# Minibinder design against a bacterial bleomycin resistance protein

Target sequence: MEKLIEAVIPVLMSRDVAASLAFYEKLGFVEVFRDQADSPRYAAVARDGLELQLQWQDPSHWDHVLDRPVYRFYVSDVERAYAEFLRTGAIPASGSGPWCRPGDTPWGTREFHVRDPDGNGLQFYRAV

Starting design, 63 residues: SARRERNRKLLEEALEILESLKSRGKKIDQELLEGVKSWLEAGEFDSEDIDIARQAIAFYKKQ

Backbone model:
């Protein structure tokens, strides 16, 4: 069946787009574009045929602790993703809390959770 | 704030459900229970913590 909608590209809010670009590079994303070389306000990154975009948002207009959404990343191998992100420094070695390291959830997935610099929640998972 | 208070009450609901199931000998995720306790005790929790608590409530309320 032909797909009319071919992709969804989330636009994530960022307090510092350059810092976000550096963080997503640690997750293996490659920069596609930025709007300006210094102090970018809009950028895109891609990995494995998937794209995310980053948009500067004035932090006085939102609460980066209470108002950040969670994004779920279906991955082919949870342990390999975790090992990669630990090696690149995207994940601190001494994290705490549920699923700060790979684990099975009661609701039928194996996952681990990461937070980007702006409090966006990133959950890397696979059905088990 | 009103949002923080609503979120704290949601965490308290998650804790109550998990502790009730545990006291009745039902299997629960111990790391999740300890996580919810830690967040409430510290008074520090973010949107991802609340998402986890919502998933826990949804799953365990049916147990």
């Amino acid at each position: 069946m032909e797909k009319l909608i071919e992709a969804v590209i989330p636009v994530l809010m960022s307090r510092d787009v350059a810092a976000s670009l550096a963080f997503y590079e640690k997750l293996g994303f490659v920069e596609v574009f930025r709007d300006q070389a210094d102090s970018p306000r809009y950028a895109a990154v891609a990995r494995d045929g998937l794209e995310l975009q980053l948009q500067w948002q004035d932090p006085s207009h939102w609460d980066h602790v209470l108002d950040r959404p969670v994004y779920r990343f279906y991955v082919s191998d949870v342990e390999r993703a975790y090992a990669e992100f630990l090696r690149t420094g995207a994940i601190p070695a001494s994290g705490s809390g549920p699923w700060c390291r790979p684990g099975d959830t009661p609701w039928g997935t194996r996952e681990f959770h990461v937070r980007d610099p702006d409090g966006n929640g990133l959950q890397f998972y696979r059905a088990v | 704030s009103a949002r923080r208070e609503r979120n704290r009450k949601l965490l308290e609901e998650a804790l109550e459900i998990l502790e009730s199931l545990k006291s009745r000998g039902k299997k629960i995720d111990q790391e999740l229970l300890e996580g919810v306790k830690s967040w409430l005790e510290a008074g520090e929790f973010d949107s991802e913590d609340i998402d986890i608590a919502r998933q826990a409530i949804a799953f365990y309320k049916k147990q």

The site on the bleomycin resistance protein combined a strand surface, including V70, H113, R115 and Q123, with loops bearing V65 to R68, P98, W99, P106 and W107. The starting binder laid helix 3 across the strands and against W107. Helix 2 met P98, W99 and W107, while helix 1 reached L66 and D67.

Every structure and binding effect described here was computed, and none was measured.

## Round 1: R4I/F59L

R4I/F59L was predicted to diminish binding sharply. The binder's R4, in helix 1, had only grazed target L66, whereas F59, in helix 3, had rested against P106 and W107. The variant had no reliable bound pose, and this round could not separate the two replacements. The starting design remained the running best.

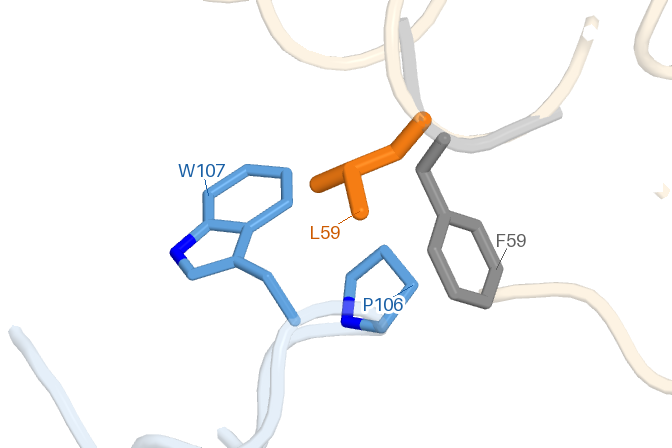
F59L beside target P106 and W107, with the old side chain gray, the new one orange and target residues blue. The close-ups each come from a single predicted structure, whose polar contacts are dashed; the description keeps to bonds found in a majority of the models.

## Round 2: F59M

With F59M, predicted affinity was far lower, and the binder could not be placed with confidence. Methionine is hydrophobic, but its flexible chain probably made a poor substitute for a flat ring against the target's P106 and W107.

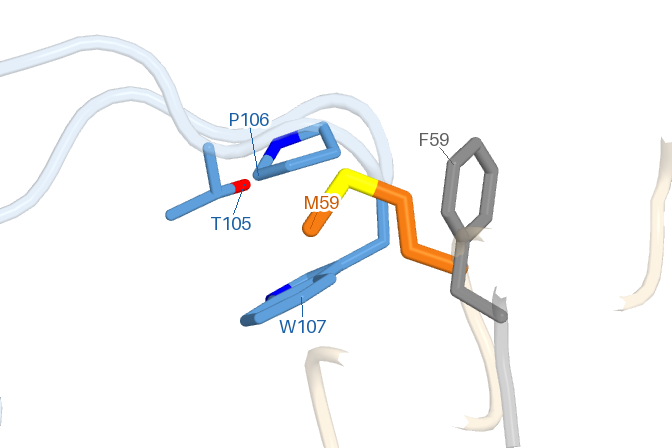
F59M laid onto the earlier design's pose, with target T105, P106 and W107.

## Round 3: D29M

D29M lowered predicted affinity. D29, in the loop before binder helix 2, had touched target P106, and the variant's pose was uncertain. Aspartate often stabilizes the start of a helix, a role methionine may have failed to fill.

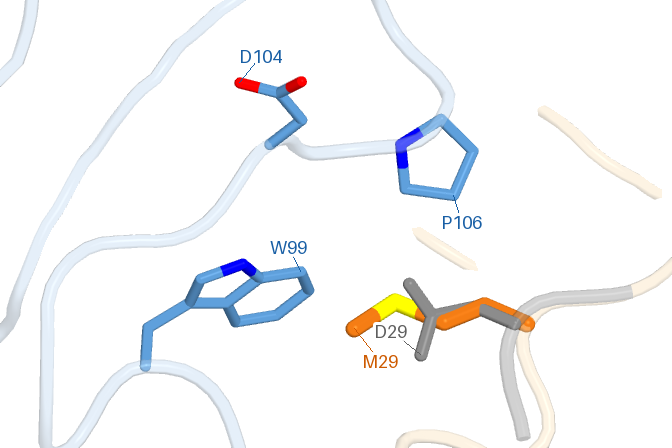
D29M with target W99, D104 and P106.

## Round 4: D51E

Predicted affinity was about the same with D51E, which was not kept. In binder helix 3, the longer acid still met target V70 but gave up aspartate's hydrogen bond to Q123. The bond from binder Q55 to target W107 also disappeared, so neither seemed essential here.

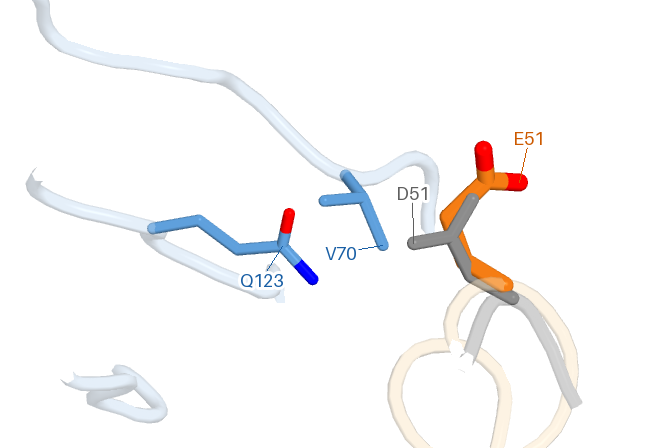
D51E with target V70 and Q123.

## Round 5: I52M

I52M was predicted to diminish binding greatly. I52, midway along binder helix 3, had nestled against target W99 and H113. No dependable pose emerged with methionine, suggesting that these rings suited a compact, branched side chain better than a long, flexible one.

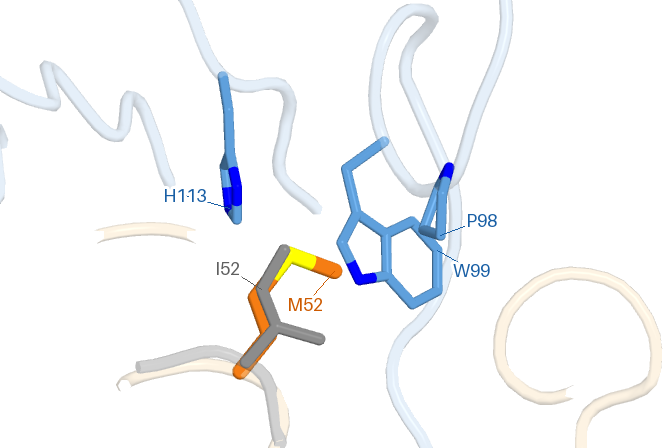
I52M with target P98, W99 and H113.

## Round 6: I52L

I52L also gave far lower predicted affinity, again without a trustworthy pose. Leucine matches isoleucine in size but branches one carbon farther from the backbone. Together, the two replacements suggested that the fit against target W99 and H113 depended on shape as well as hydrophobicity.

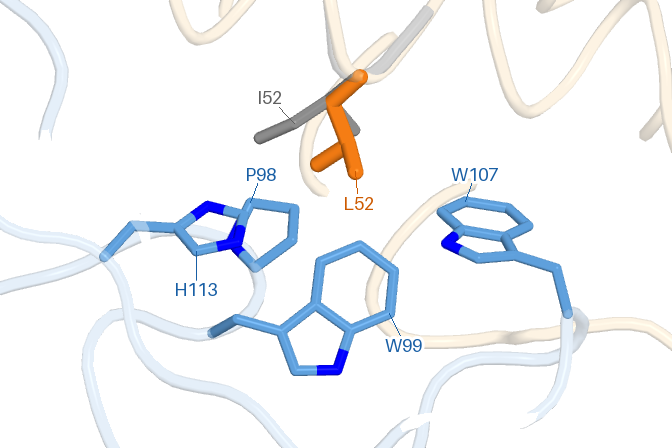
I52L laid onto the earlier design's pose, with target P98, W99, W107 and H113.

## Round 7: L32A

Predicted affinity fell steeply with L32A. From binder helix 2, leucine had contacted both target W99 and W107. Alanine was probably too short to fill the space beside these tryptophans, and the resulting complex could not be modelled reliably.

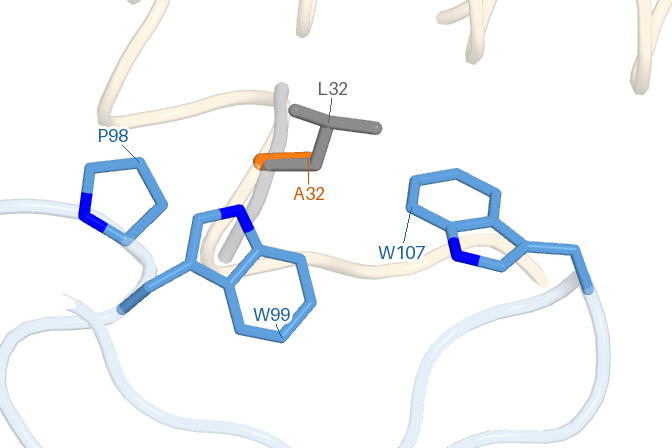
L32A with target P98, W99 and W107.

## Round 8: F59L

On its own, F59L was predicted to diminish binding severely and left the pose in doubt. Like methionine, leucine offered no aromatic face to target P106 and W107. This replacement was enough to account for the loss in round 1, leaving the effect of R4I unknown.

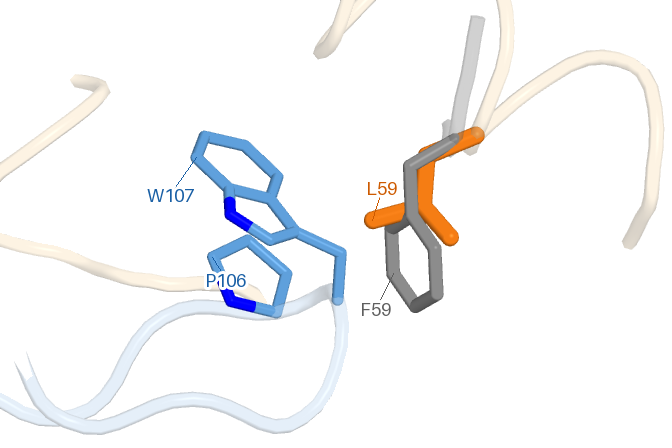
F59L with target P106 and W107.

## Round 9: Q55K

Q55K was predicted to boost binding and became the running best. In binder helix 3, glutamine had lain against target W107 and hydrogen-bonded to it. Lysine still lay along the ring but bonded to Q123 instead. That arrangement apparently outweighed both the nearby positive charge of target R72 and the loss of binder E48's salt bridge to R115.

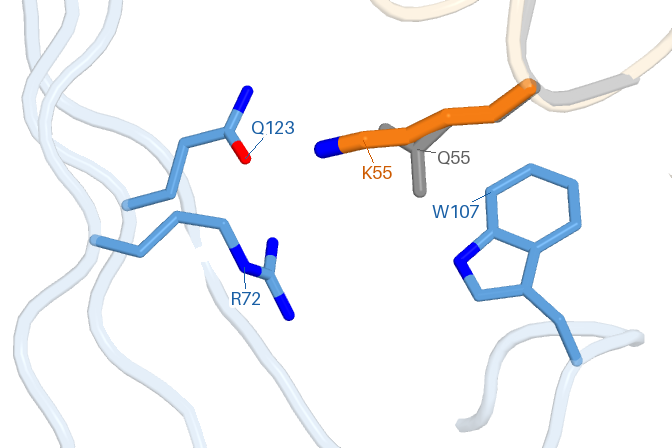
Q55K with target R72, W107 and Q123.

## Round 10: F59Y

F59Y left predicted affinity essentially unchanged, so the Q55K design stood. Tyrosine preserved the contacts with target P106 and W107. Set against leucine and methionine, it supported a need for an aromatic ring, with no evident benefit from the hydroxyl.

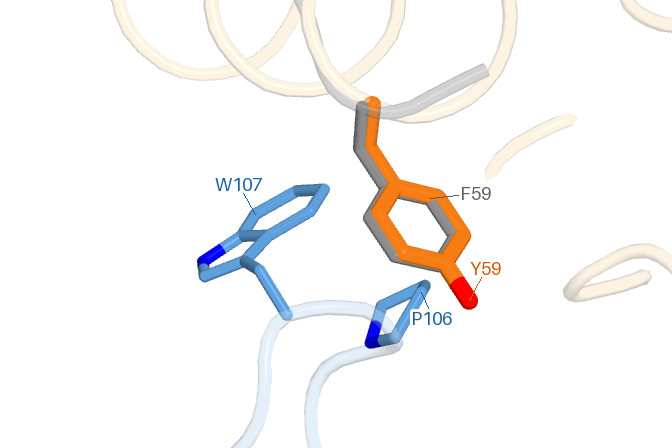
F59Y with target P106 and W107.

## Round 11: E31Y

E31Y made little difference to predicted affinity and was set aside. In the running best, E31 of helix 2 only skimmed target G97 and P98, and tyrosine was similarly marginal against P98 and R101. Binder L32 lost its contact with W99, and E48 its hydrogen bond to H113, at no clear net cost.

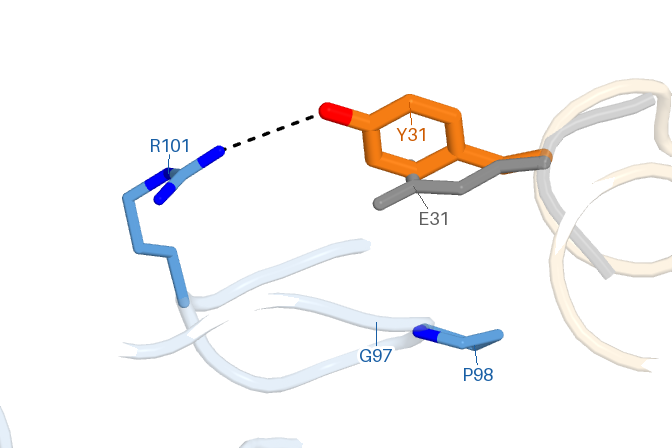
E31Y with target G97, P98 and R101.

## Round 12: D51L

Predicted affinity was lower with D51L. Leucine retained the contact with target V70 but could not hydrogen-bond to Q123. Binder E48 traded its H113 contacts for V70 and a salt bridge to R115, and binder S47 lost its backbone bond to V65. Since D51E had shed the Q123 bond harmlessly, the likelier cause was the loss of a polar side chain or these neighboring shifts.

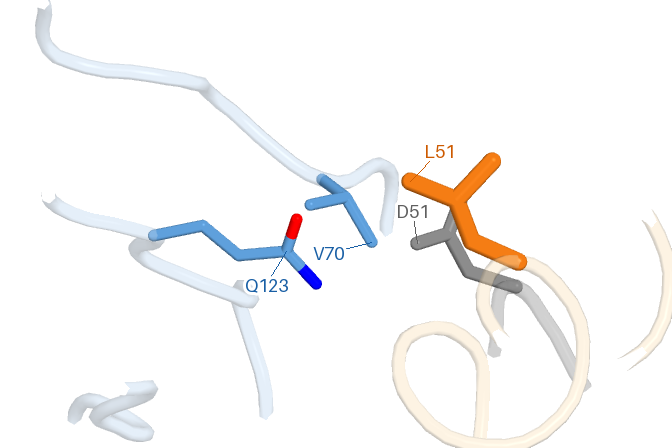
D51L with target V70 and Q123.

## Round 13: E31M/K55V

E31M/K55V was predicted to diminish binding. Methionine settled against target P98, while valine kept the W107 contact and removed the charge near R72, but could not bond to Q123. Binder S47 gained contact with R68, and E48 swapped its H113 hydrogen bond for the R115 salt bridge. Losing lysine's reach may have mattered, but neither replacement was tested alone.

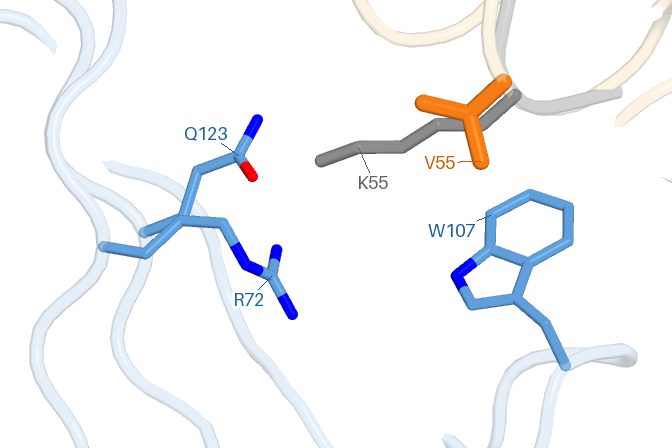
K55V with target R72, W107 and Q123.

## Round 14: A56D

A56D brought a large drop in predicted affinity. The alanine, in binder helix 3, had sat just within reach of target W107. Aspartate gave no credible pose, perhaps because it forced a charge into a tight, hydrophobic space.

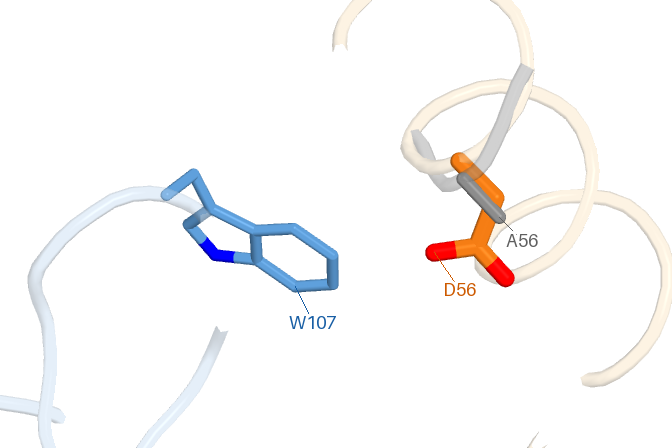
A56D with target W107.

## Round 15: E48Y

With E48Y, predicted affinity was much lower. Like glutamate, tyrosine at this early helix 3 position contacted target H113 and R115 and hydrogen-bonded to H113, and it added a bond to the P98 backbone. Binder S47 gained contact with R68, while L32 lost W99. The contacts did not explain so large a fall, though removing a negative charge beside R115 may have contributed.

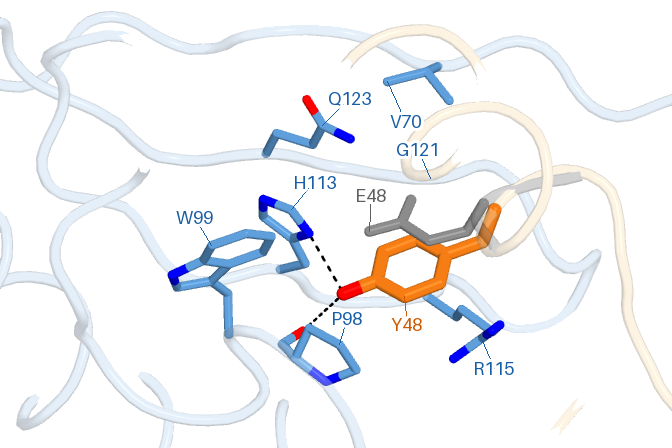
E48Y with target V70, P98, W99, H113, R115, G121 and Q123.

## Round 16: E31V

Predicted affinity held roughly steady with E31V, and the running best kept its glutamate. Valine made firmer contact with target P98 to no apparent advantage, consistent with a tolerant position at the interface's edge.

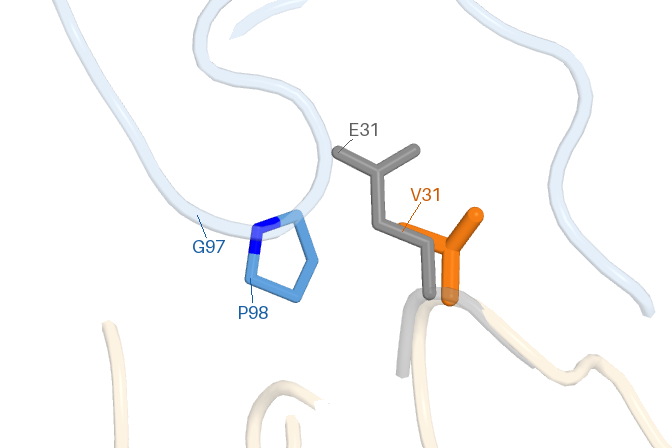
E31V with target G97 and P98.

## Round 17: R3I

R3I raised predicted affinity and joined Q55K in the running best. In binder helix 1, arginine's salt bridge to target D67 gave way to isoleucine lying against L66 and D67. Binder F45 also reached L66, and S47 added hydrogen bonds to the V65 and L66 backbone. A snug hydrophobic fit to this loop was plausibly worth more than a salt bridge competing with water.

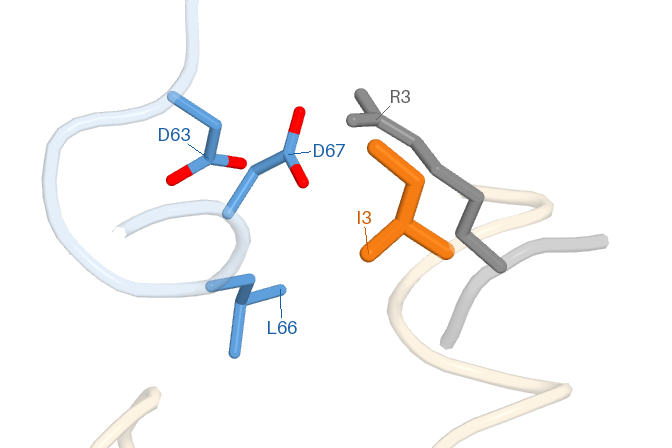
R3I with target D63, L66 and D67.

## Round 18: S47A/D49N

S47A/D49N was predicted to boost binding, and both replacements were kept. At the start of binder helix 3, alanine held the contact with target R68 but lost serine's hydrogen bonds to the backbone from V65 to R68. Asparagine turned the salt bridge with R115 into a hydrogen bond. Binder F45 and D46 also lost contact with L66 and V65, respectively.

These losses did not explain the gain. Alanine's preference for helices or less crowding of negative charge may have helped, but neither replacement could be credited separately.

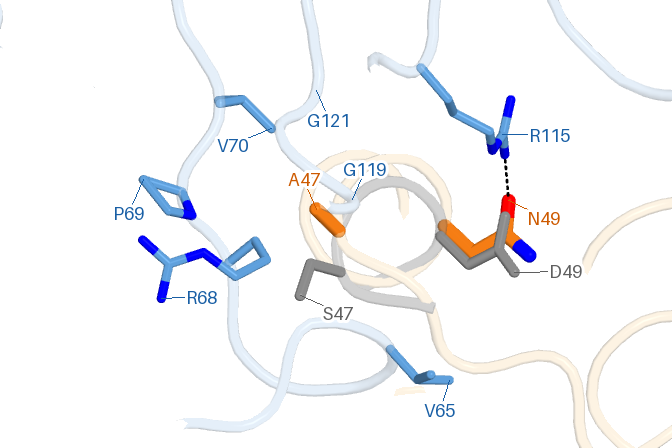
S47A/D49N with target V65, R68, P69, V70, R115, G119 and G121.

## The final design

The overall best design carried R3I/S47A/D49N/Q55K. Its predicted affinity was far higher than that of the starting design, and its interface was modelled with confidence.

Final sequence: SAIRERNRKLLEEALEILESLKSRGKKIDQELLEGVKSWLEAGEFDAENIDIARKAIAFYKKQ

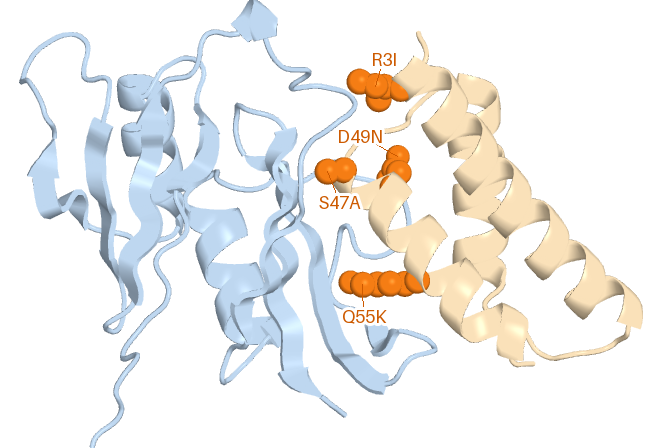
The whole final complex, with the target pale blue, the binder pale orange and side chains that differ from the start as orange spheres.

## What this target wants

The predictions favored a closely fitted hydrophobic core against target W99, P106, W107 and H113. On the binder, that meant leucine at 32, isoleucine at 52, phenylalanine or tyrosine at 59, and a small alanine at 56.

Around the core, they favored aspartate at binder position 29, glutamate at 48 near target H113 and R115, either acid at 51 beside V70, and lysine at 55 spanning W107 and Q123. Isoleucine at binder position 3 suited the target's L66 loop, and alanine at 47 with asparagine at 49 was favored as a pair. Position 31 tolerated tyrosine or valine without gain.

The predictions argued against shrinking binder L32, reshaping I52, removing the ring at 59, adding a negative charge at 56, or trading the acids at 29, 48 and 51 for bulky uncharged side chains.